The target is a DUF2267 domain-containing protein from Myxococcaceae.

Target sequence: MAQAHENETEKQERHERRHDAHVRATYAAFIRHLCELSALPPALAECAAVSVLGALERRLMPDGARNLESQLPRLLVAFLPPAEERPPRPRRFGREALVESVAEDLQMPVDRAELVVRSVLRAFQDQISEGEADKVASNLPADLQALWRLTQ

Starting minibinder sequence: SESREIFRAGMRAFVAYARGRDSGDALTPDAMRAIIEEFKRASASDPDPEFAENAMEILRRFLRIIEQ

Folding the sequences together gives this model.
């Protein structure tokens, strides 16, 4: 009886293909879920996720940003600047500025952008552990904490 | 970085297309192709290949939608 035996190189290539497929599937599932929450078409949902994550990263303390990013889809996190390009202190801004930044990116009125922001924040929370969600909230100013908690 | 700025311009262009389509304004596929060419040149020197690959994939999705 002949049995096929995969060599180490073939095993490594197979692991890499499965990892790549998993990374893409995780991202695709996140965008699909965001579409359901936001009612946005998929391409606009991608734009929304990138815009909100960027704004949130600029506000979070470095430890909070690192913890959040470790639990989000890798392909989404790739849009954030490398750690060495980030300022050592977070930018100080609140809910209004965050929502205005997203409204500008998505070219929509501020009140509609706020609903999109809520949907994206909820999608993030659905991806991360409850303990991590609490840590992210503790790293936000009060008005952003309120926005973050409204999605729960 | 320049490639990240070009990608953001691609997002804004696509969003403008999506809004202009509802109002009758339209971005041409040629404008998105030009953004893609510019992104290719800028990302060739980008040390972040994961960003470059994913961003290009998104820009190509934008183009396919505009071409429909």
């Amino acid at each position: 009886m002949a049995q096929a035996h995969e060599n180490e190189t073939e095993k490594q290539e197979r692991h890499e293909r499965r990892h790549d497929a998993h990374v893409r599937a995780t991202y695709a599932a996140f965008i699909r879920h965001l579409c359901e929450l936001s009612a946005l078409p998929p391409a606009l949902a991608e734009c929304a996720a990138v815009s909100v994550l960027g704004a949130l990263e600029r506000r979070l303390m470095p430890d909070g940003a690192r913890n959040l990013e470790s639990q989000l889809p890798r392909l989404l996190v790739a849009f954030l600047p490398p750690a060495e390009e980030r300022p050592p202190r977070p930018r100080r801004f609140g809910r209004e500025a965050l929502v205005e930044s997203v409204a500008e990116d998505l070219q929509m009125p501020v009140d509609r952008a706020e609903l999109v922001v809520r949907s994206v924040l909820r999608a993030f929370q659905d991806q991360i552990s409850e303990g991590e969600a609490d840590k992210v909230a503790s790293n936000l100013p009060a008005d952003l904490q309120a926005l973050w908690r409204l999605t729960q | 970085s320049e490639s990240r700025e070009i990608f953001r311009a691609g997002m804004r262009a696509f969003v403008a297309y999506a809004r202009g389509r509802d109002s009758g304004d339209a971005l041409t596929p040629d404008a998105m192709r030009a953004i893609i060419e510019e992104f290719k040149r800028a990302s060739a020197s980008d040390p972040d290949p994961e960003f470059a690959e994913n961003a290009m994939e998104i820009l190509r999705r934008f183009l396919r939608i505009i071409e429909q």

All structures and effects on binding described here are computed predictions, not laboratory measurements.

## Variant 1

What happens when the starting binder receives Ile65→Glu in helix 4?

Prediction: The variant ranks about level with the starting design, which remains the current lead. Ile65 only grazes target Ala43, and the glutamate finds no lasting partner. The position probably lies too near the rim of the interface for a new charge to matter much.

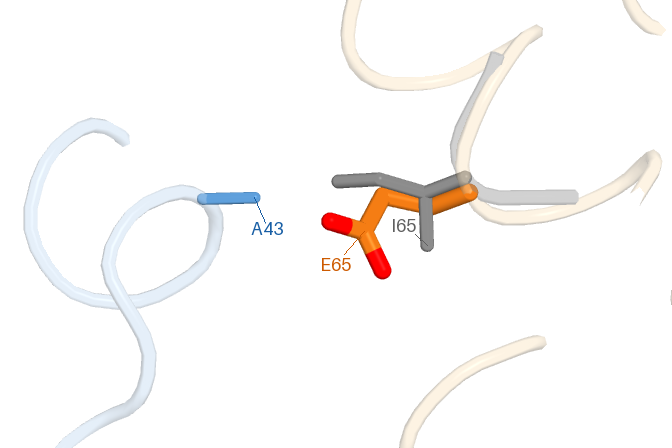
Ile65→Glu beside target Ala43, with the old side chain in gray, the new one in orange and the target in blue. Each close-up shows one of several predicted models, with close polar atoms joined by dashes; only those that persist from model to model count as bonds in the text.

## Variant 2

How does Met11→Phe, in helix 1, affect the design?

Prediction: This mutation is predicted to diminish binding sharply and is dropped. Met11 rests against target Cys47 and Val50, whereas the phenylalanine variant cannot be placed reliably on the target. Both side chains are hydrophobic, so shape may be the issue: a flexible methionine can bend into a space that excludes a rigid ring.

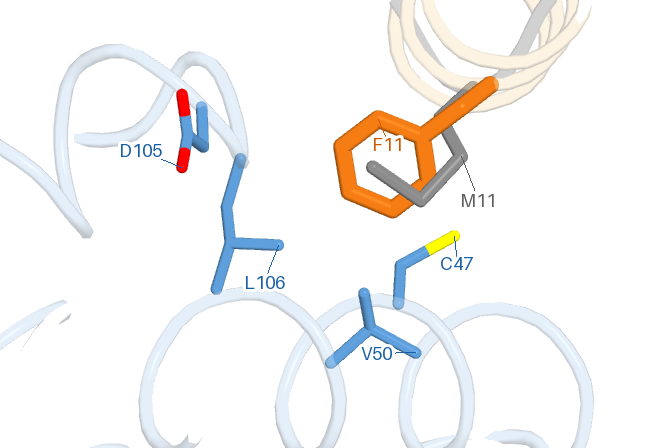
Met11→Phe with target Cys47, Val50, Asp105 and Leu106.

## Variant 3

What follows from combining Arg4→Lys/Phe51→Ile/Arg61→Lys?

Prediction: The predicted effect is strongly negative, and the current lead stands. In the lead, Arg4 of helix 1 hydrogen-bonds to the backbone of target Ala78 and Phe79. From helix 4, Phe51 lies against those same residues and Arg61 forms a salt bridge with target Glu46. The variant yields no dependable complex. Charge and hydrophobic character are preserved, which suggests that reach or shape matters, though no single mutation can be blamed.

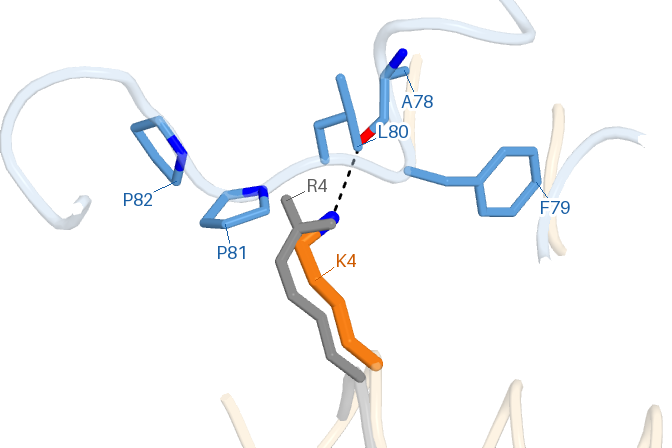
Arg4→Lys beside the target stretch from Ala78 to Pro82.

## Variant 4

Where does Glu50→Phe/Ala55→Thr/Ile58→Gly, all in helix 4, rank against the current lead?

Prediction: It ranks far lower and is discarded. Originally, Glu50 pairs with target Arg74 and touches target Leu75, Ala55 meets target Phe79, and Ile58 sits against target Glu46 and Phe79. None of the replacements holds a contact, and the binder shifts. Its Phe14 and Ala18 leave target Leu44, while its Arg4 trades a hydrogen bond to target Ala78 for a salt bridge with target Glu57, close to the like charge of target Arg58. Together, the mutations seem to unseat helix 4 and disturb helix 1 with it.

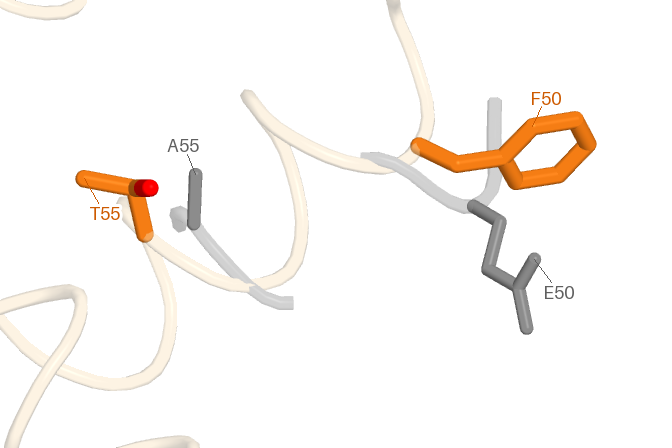
Glu50→Phe/Ala55→Thr, with the old binder laid onto the new pose and no target residue near enough to draw.

## Variant 5

What does Arg19→Lys do in helix 1?

Prediction: The variant ranks far below the current lead, so arginine stays. Arg19 makes only glancing contact with target Leu106, Gln107 and Met108, yet with lysine the binder has no trustworthy placement. These contacts do not explain so large an effect.

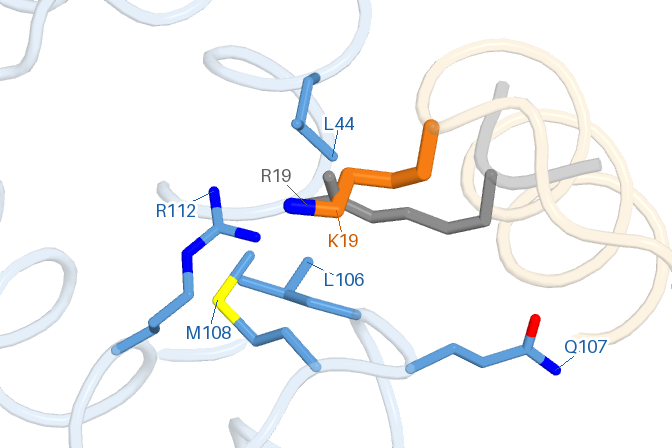
Arg19→Lys near target Leu44, Leu106, Gln107, Met108 and Arg112.

## Variant 6

How does the binder respond to Ile58→Arg in helix 4?

Prediction: The predicted effect is strongly negative, and the mutation is not kept. Ile58 nestles against target Glu46 and Phe79; with arginine, the arrangement of the complex becomes uncertain. A nearby glutamate might seem to invite a positive charge, but the space beside the aromatic ring probably suits a compact hydrophobic group better.

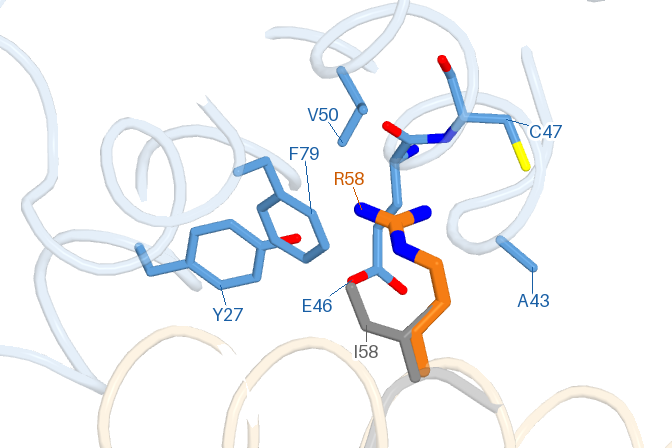
Ile58→Arg laid onto the earlier pose, among target residues including Tyr27, Glu46 and Phe79.

## Variant 7

What is the effect of Arg4→Asn/Met11→Lys/Ala18→Asp along helix 1?

Prediction: The set is predicted to diminish binding greatly, leaving the current lead in place. In the lead, Arg4 reaches the target backbone at Ala78 and Phe79, Met11 covers target Cys47 and Val50, and Ala18 touches target Leu44. No convincing complex emerges for the variant. Burying charges against nonpolar surfaces is generally costly, and asparagine has less reach than arginine, but these possible causes cannot be separated.

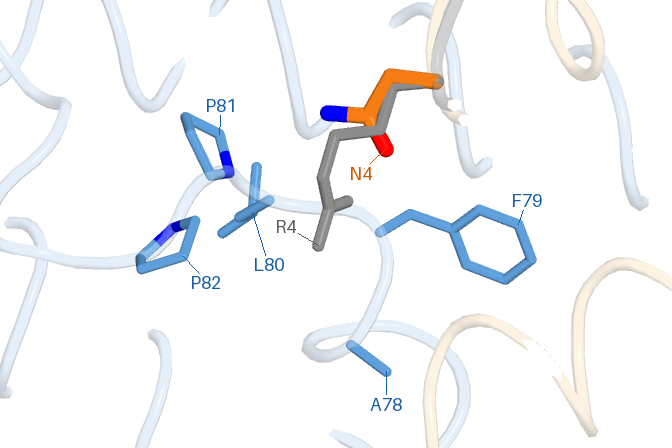
Arg4→Asn laid onto the earlier pose, beside target Ala78 through Pro82.

## Variant 8

How does Glu50→Arg/Ala55→Pro/Arg61→Asp fare in helix 4?

Prediction: It ranks much lower and is set aside. In the current lead, Glu50 and Arg61 form salt bridges with target Arg74 and Glu46, respectively, and Ala55 abuts target Phe79. The variant's docking is unresolved. Reversing both charges could turn attraction into repulsion, and proline could distort the helix, so any of the three may contribute.

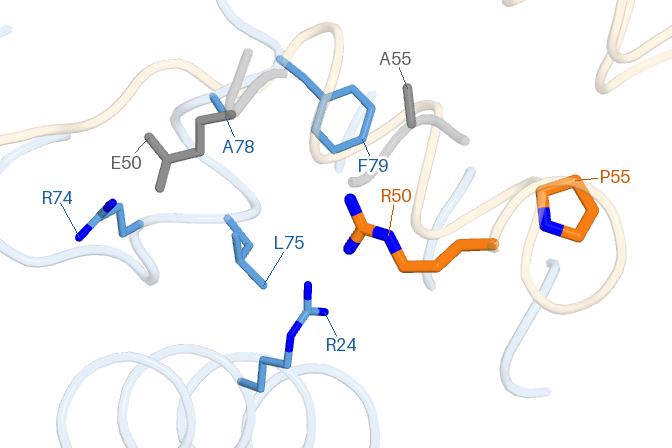
Glu50→Arg/Ala55→Pro laid onto the earlier pose, with target Arg24, Arg74, Leu75, Ala78 and Phe79.

## Variant 9

What happens with Val15→Ser in helix 1?

Prediction: The mutation is predicted to boost binding, and this variant becomes the current lead. Val15 contacts target Cys47, Leu106 and Gln107. Serine keeps the latter two and adds a hydrogen bond to the backbone of target Asp105. Binder Met11 now also reaches that aspartate, and binder Arg8 hydrogen-bonds to target Ser101, although it nears the like charge of target Arg58. Binder Arg12 loses its backbone hydrogen bond to target Gln107. A small polar side chain may let helix 1 settle more comfortably against this end of a target helix.

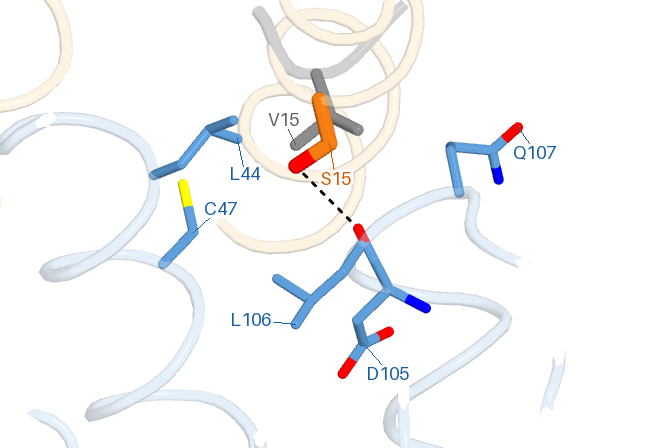
Val15→Ser with target Leu44, Cys47, Asp105, Leu106 and Gln107.

## Variant 10

With Ser15 in place, what comes of Arg4→Gln/Arg21→Tyr/Phe62→Asn?

Prediction: The predicted effect is heavily negative, so none is retained. In the current lead, Arg4 hydrogen-bonds to the backbone of target Phe79 and Leu80, loop residue Arg21 hydrogen-bonds to target Gln107, and Phe62 of helix 4 covers target Ala43 and Cys47. The variant has no well-defined position on the target. Lost hydrogen bonds, lost hydrophobic cover or both could be responsible.

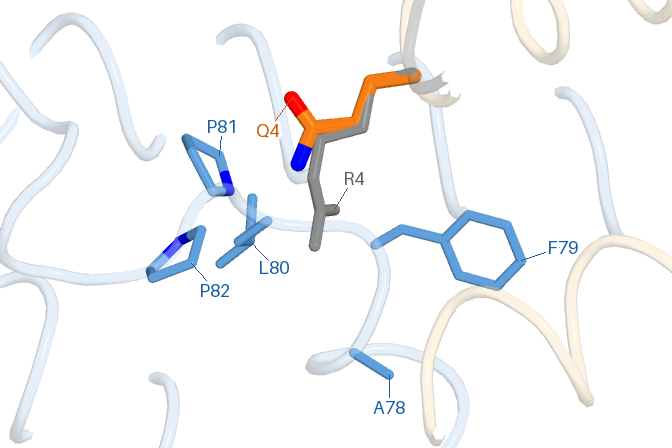
Arg4→Gln laid onto the earlier pose, next to target Ala78 through Pro82.

## Variant 11

How does Ala55→Ser, in helix 4, compare with the current lead?

Prediction: It ranks lower, and alanine is kept. The methyl group of Ala55 sits against target Phe79, while serine only brushes that residue. A hydroxyl is probably a poorer match for this nonpolar surface.

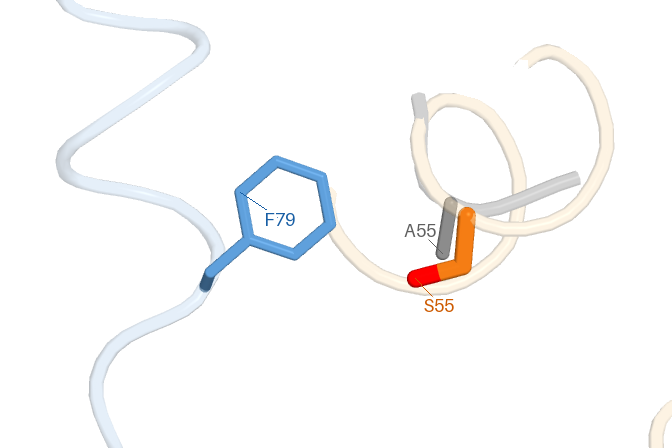
Ala55→Ser beside target Phe79.

## Variant 12

What does Phe7→Leu change in helix 1?

Prediction: Leucine is predicted to diminish binding and is not adopted. Both side chains contact target Phe79, but other interactions disappear: binder Met11 and Ser15 lose their links to target Asp105, and binder Arg21 loses its hydrogen bond to target Gln107. The larger ring may help hold helix 1 in the orientation those contacts need.

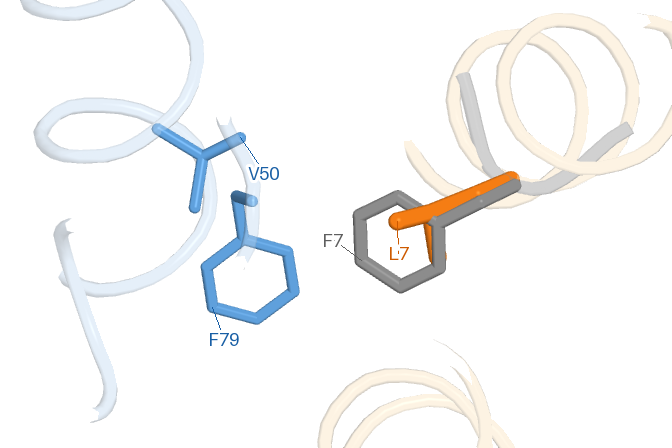
Phe7→Leu with target Val50 and Phe79.

## Variant 13

Where does Arg4→Met/Ser15→Val/Ile58→Tyr place the design?

Prediction: The variant ranks far lower, and the current lead carries on. Arg4 and Ser15 both hydrogen-bond to the target backbone in the lead, while Ile58 fits against target Glu46 and Phe79. The new contacts cannot be read because the complex is too uncertain. Methionine and valine side chains cannot supply those hydrogen bonds, and tyrosine may be too bulky. Since the starting design docks with Val15, that reversion alone is unlikely to explain the result.

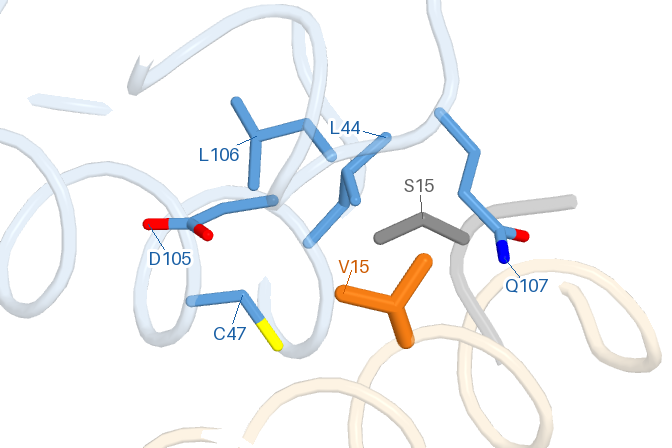
Ser15→Val with target Leu44, Cys47, Asp105, Leu106 and Gln107.

## Variant 14

What results from Arg19→Leu/Asn54→Ser/Ile58→Leu, across helices 1 and 4?

Prediction: The predicted effect is positive, and all three mutations join Ser15 in the current lead. Arg19 touches target Met108 but lies near the like charge of target Arg112. Leucine removes that pairing and contacts both Leu44 and Met108 of the target. Ser54 stays against target Phe79 while giving up asparagine's hydrogen bond to the backbone of target Leu75, and Leu58 keeps isoleucine's partners, target Glu46 and Phe79.

Elsewhere, binder Arg21 gains a hydrogen bond to the backbone of target Gln107. Binder Arg8 and Ser15 lose their hydrogen bonds to target Ser101 and Asp105, and binder Ala55 leaves target Phe79. A better hydrophobic fit with less repulsion at position 19 could outweigh these losses, but no variant isolates it.

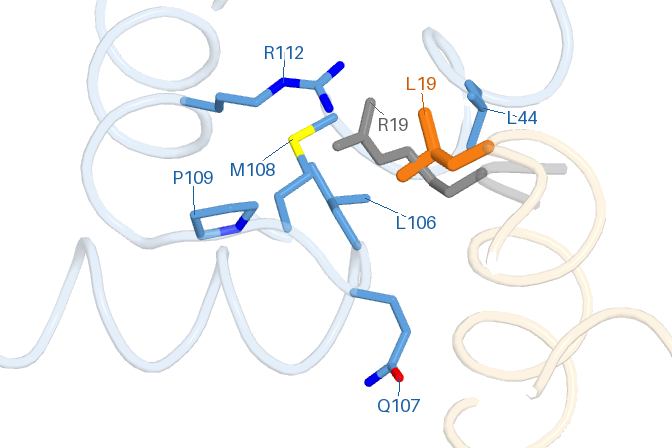
Arg19→Leu among target residues including Leu44, Met108 and Arg112.

## Variant 15

What is the outcome of Pro47→Asn/Asp48→Val/Ser54→Glu, in helix 4 and the loop before it?

Prediction: The predicted effect is roughly neutral, so the current lead is unchanged. Pro47 skims target Glu85, and asparagine holds no contact. Val48 leans on target Pro82, which aspartate hardly reaches. Glu54 adds a salt bridge to target Arg24 and contacts with target Leu75 and Ala78. Binder Asp46 escapes the like charge of target Glu85, while binder Met11 loses target Asp105. Additional contacts evidently need not raise a design's rank.

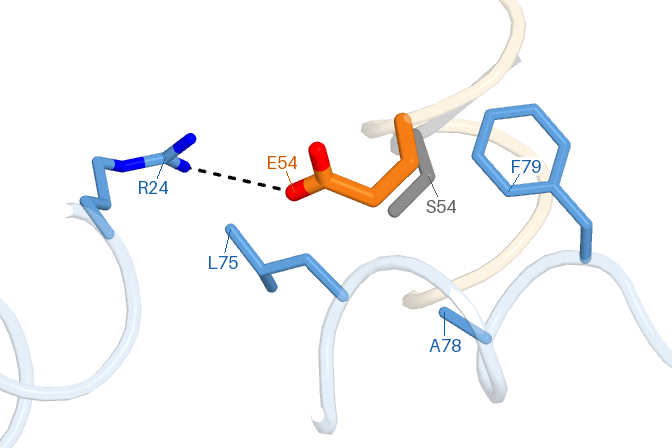
Ser54→Glu with target Arg24, Leu75, Ala78 and Phe79.

## Variant 16

How does Phe51→Val, in helix 4, affect the complex?

Prediction: It is predicted to diminish binding severely and is rejected. Phe51 lies against target Phe79, and with valine no credible binding arrangement appears. A short, branched side chain probably cannot replace the aromatic contact. This agrees with variant 3, although isoleucine comes with other mutations there.

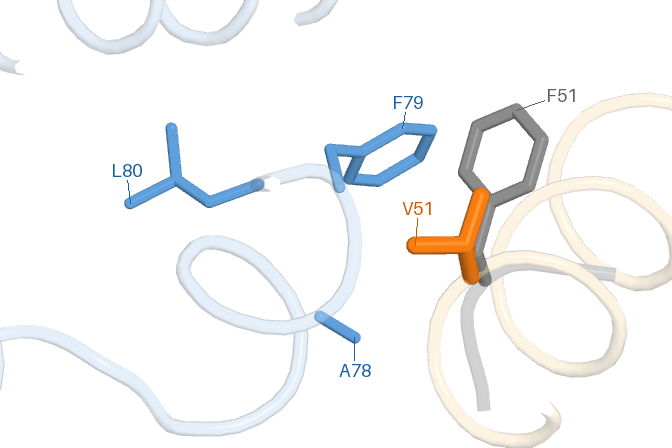
Phe51→Val laid onto the earlier pose, beside target Ala78, Phe79 and Leu80.

## Variant 17

What happens with Phe14→Tyr/Arg21→Met/Pro47→Ile, in helix 1 and the loops?

Prediction: The variant ranks about even with the current lead and does not replace it. Tyr14 keeps phenylalanine's contact with target Ala43 but loses target Leu44. Met21 still touches target Gln107, without arginine's hydrogen bonds, and Ile47 meets target Glu85 more fully than proline does. Binder Met11 and Ala18 lose target Asp105 and Leu44, respectively, while binder Asp46 is no longer close to target Glu85. Gains and losses may cancel, or each may be small.

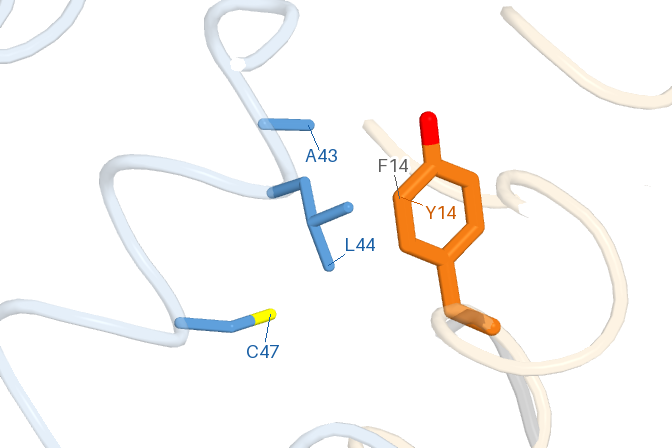
Phe14→Tyr with target Ala43, Leu44 and Cys47.

## What this target wants from a binder

The best design overall is variant 14, which carries Val15→Ser/Arg19→Leu/Asn54→Ser/Ile58→Leu. It ranks far higher than the starting design, and its interface is predicted with confidence.

Final sequence: SESREIFRAGMRAFSAYALGRDSGDALTPDAMRAIIEEFKRASASDPDPEFAESAMELLRRFLRIIEQ

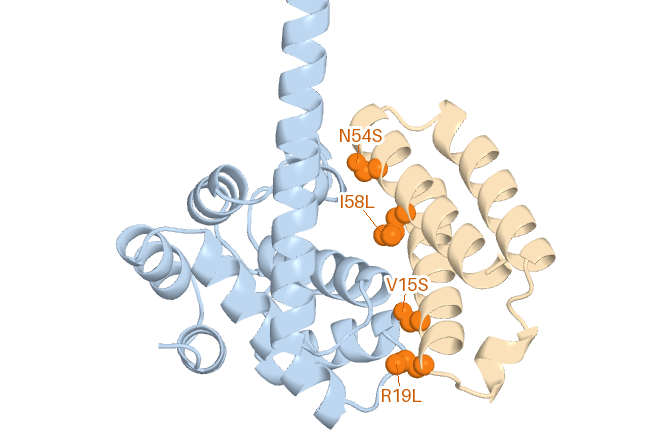
The whole final complex, with the target in pale blue, the binder in pale orange and side chains that differ from the start as orange spheres.

The predictions favor hydrophobic cover on two target patches. Target Phe79 is best met by aromatic rings at binder positions 7 and 51, leucine or isoleucine at 58, and alanine nearby at 55. Target Ala43, Leu44, Cys47 and Val50 are covered by the binder's flexible Met11 together with its Phe14, Ala18 and Phe62. Near target residues 105 to 108, serine is favored over valine at binder position 15, and leucine appears to suit position 19, though it is tested only in combination.

Around these patches, the best model keeps polar links from binder Arg4 to the target backbone, Arg21 to target Gln107, Arg8 to target Asp105, Glu57 to target Arg24, and Arg61 to target Glu46. Their individual worth is untested. Binder positions 47, 48, 54 and 65 look more tolerant.

The predictions disfavor a rigid ring at binder position 11, smaller aliphatic residues at 7 or 51, serine at 55, arginine at 58 and lysine at 19. They also disfavor combinations that bury charges, reverse salt bridges or put proline or glycine into helix 4.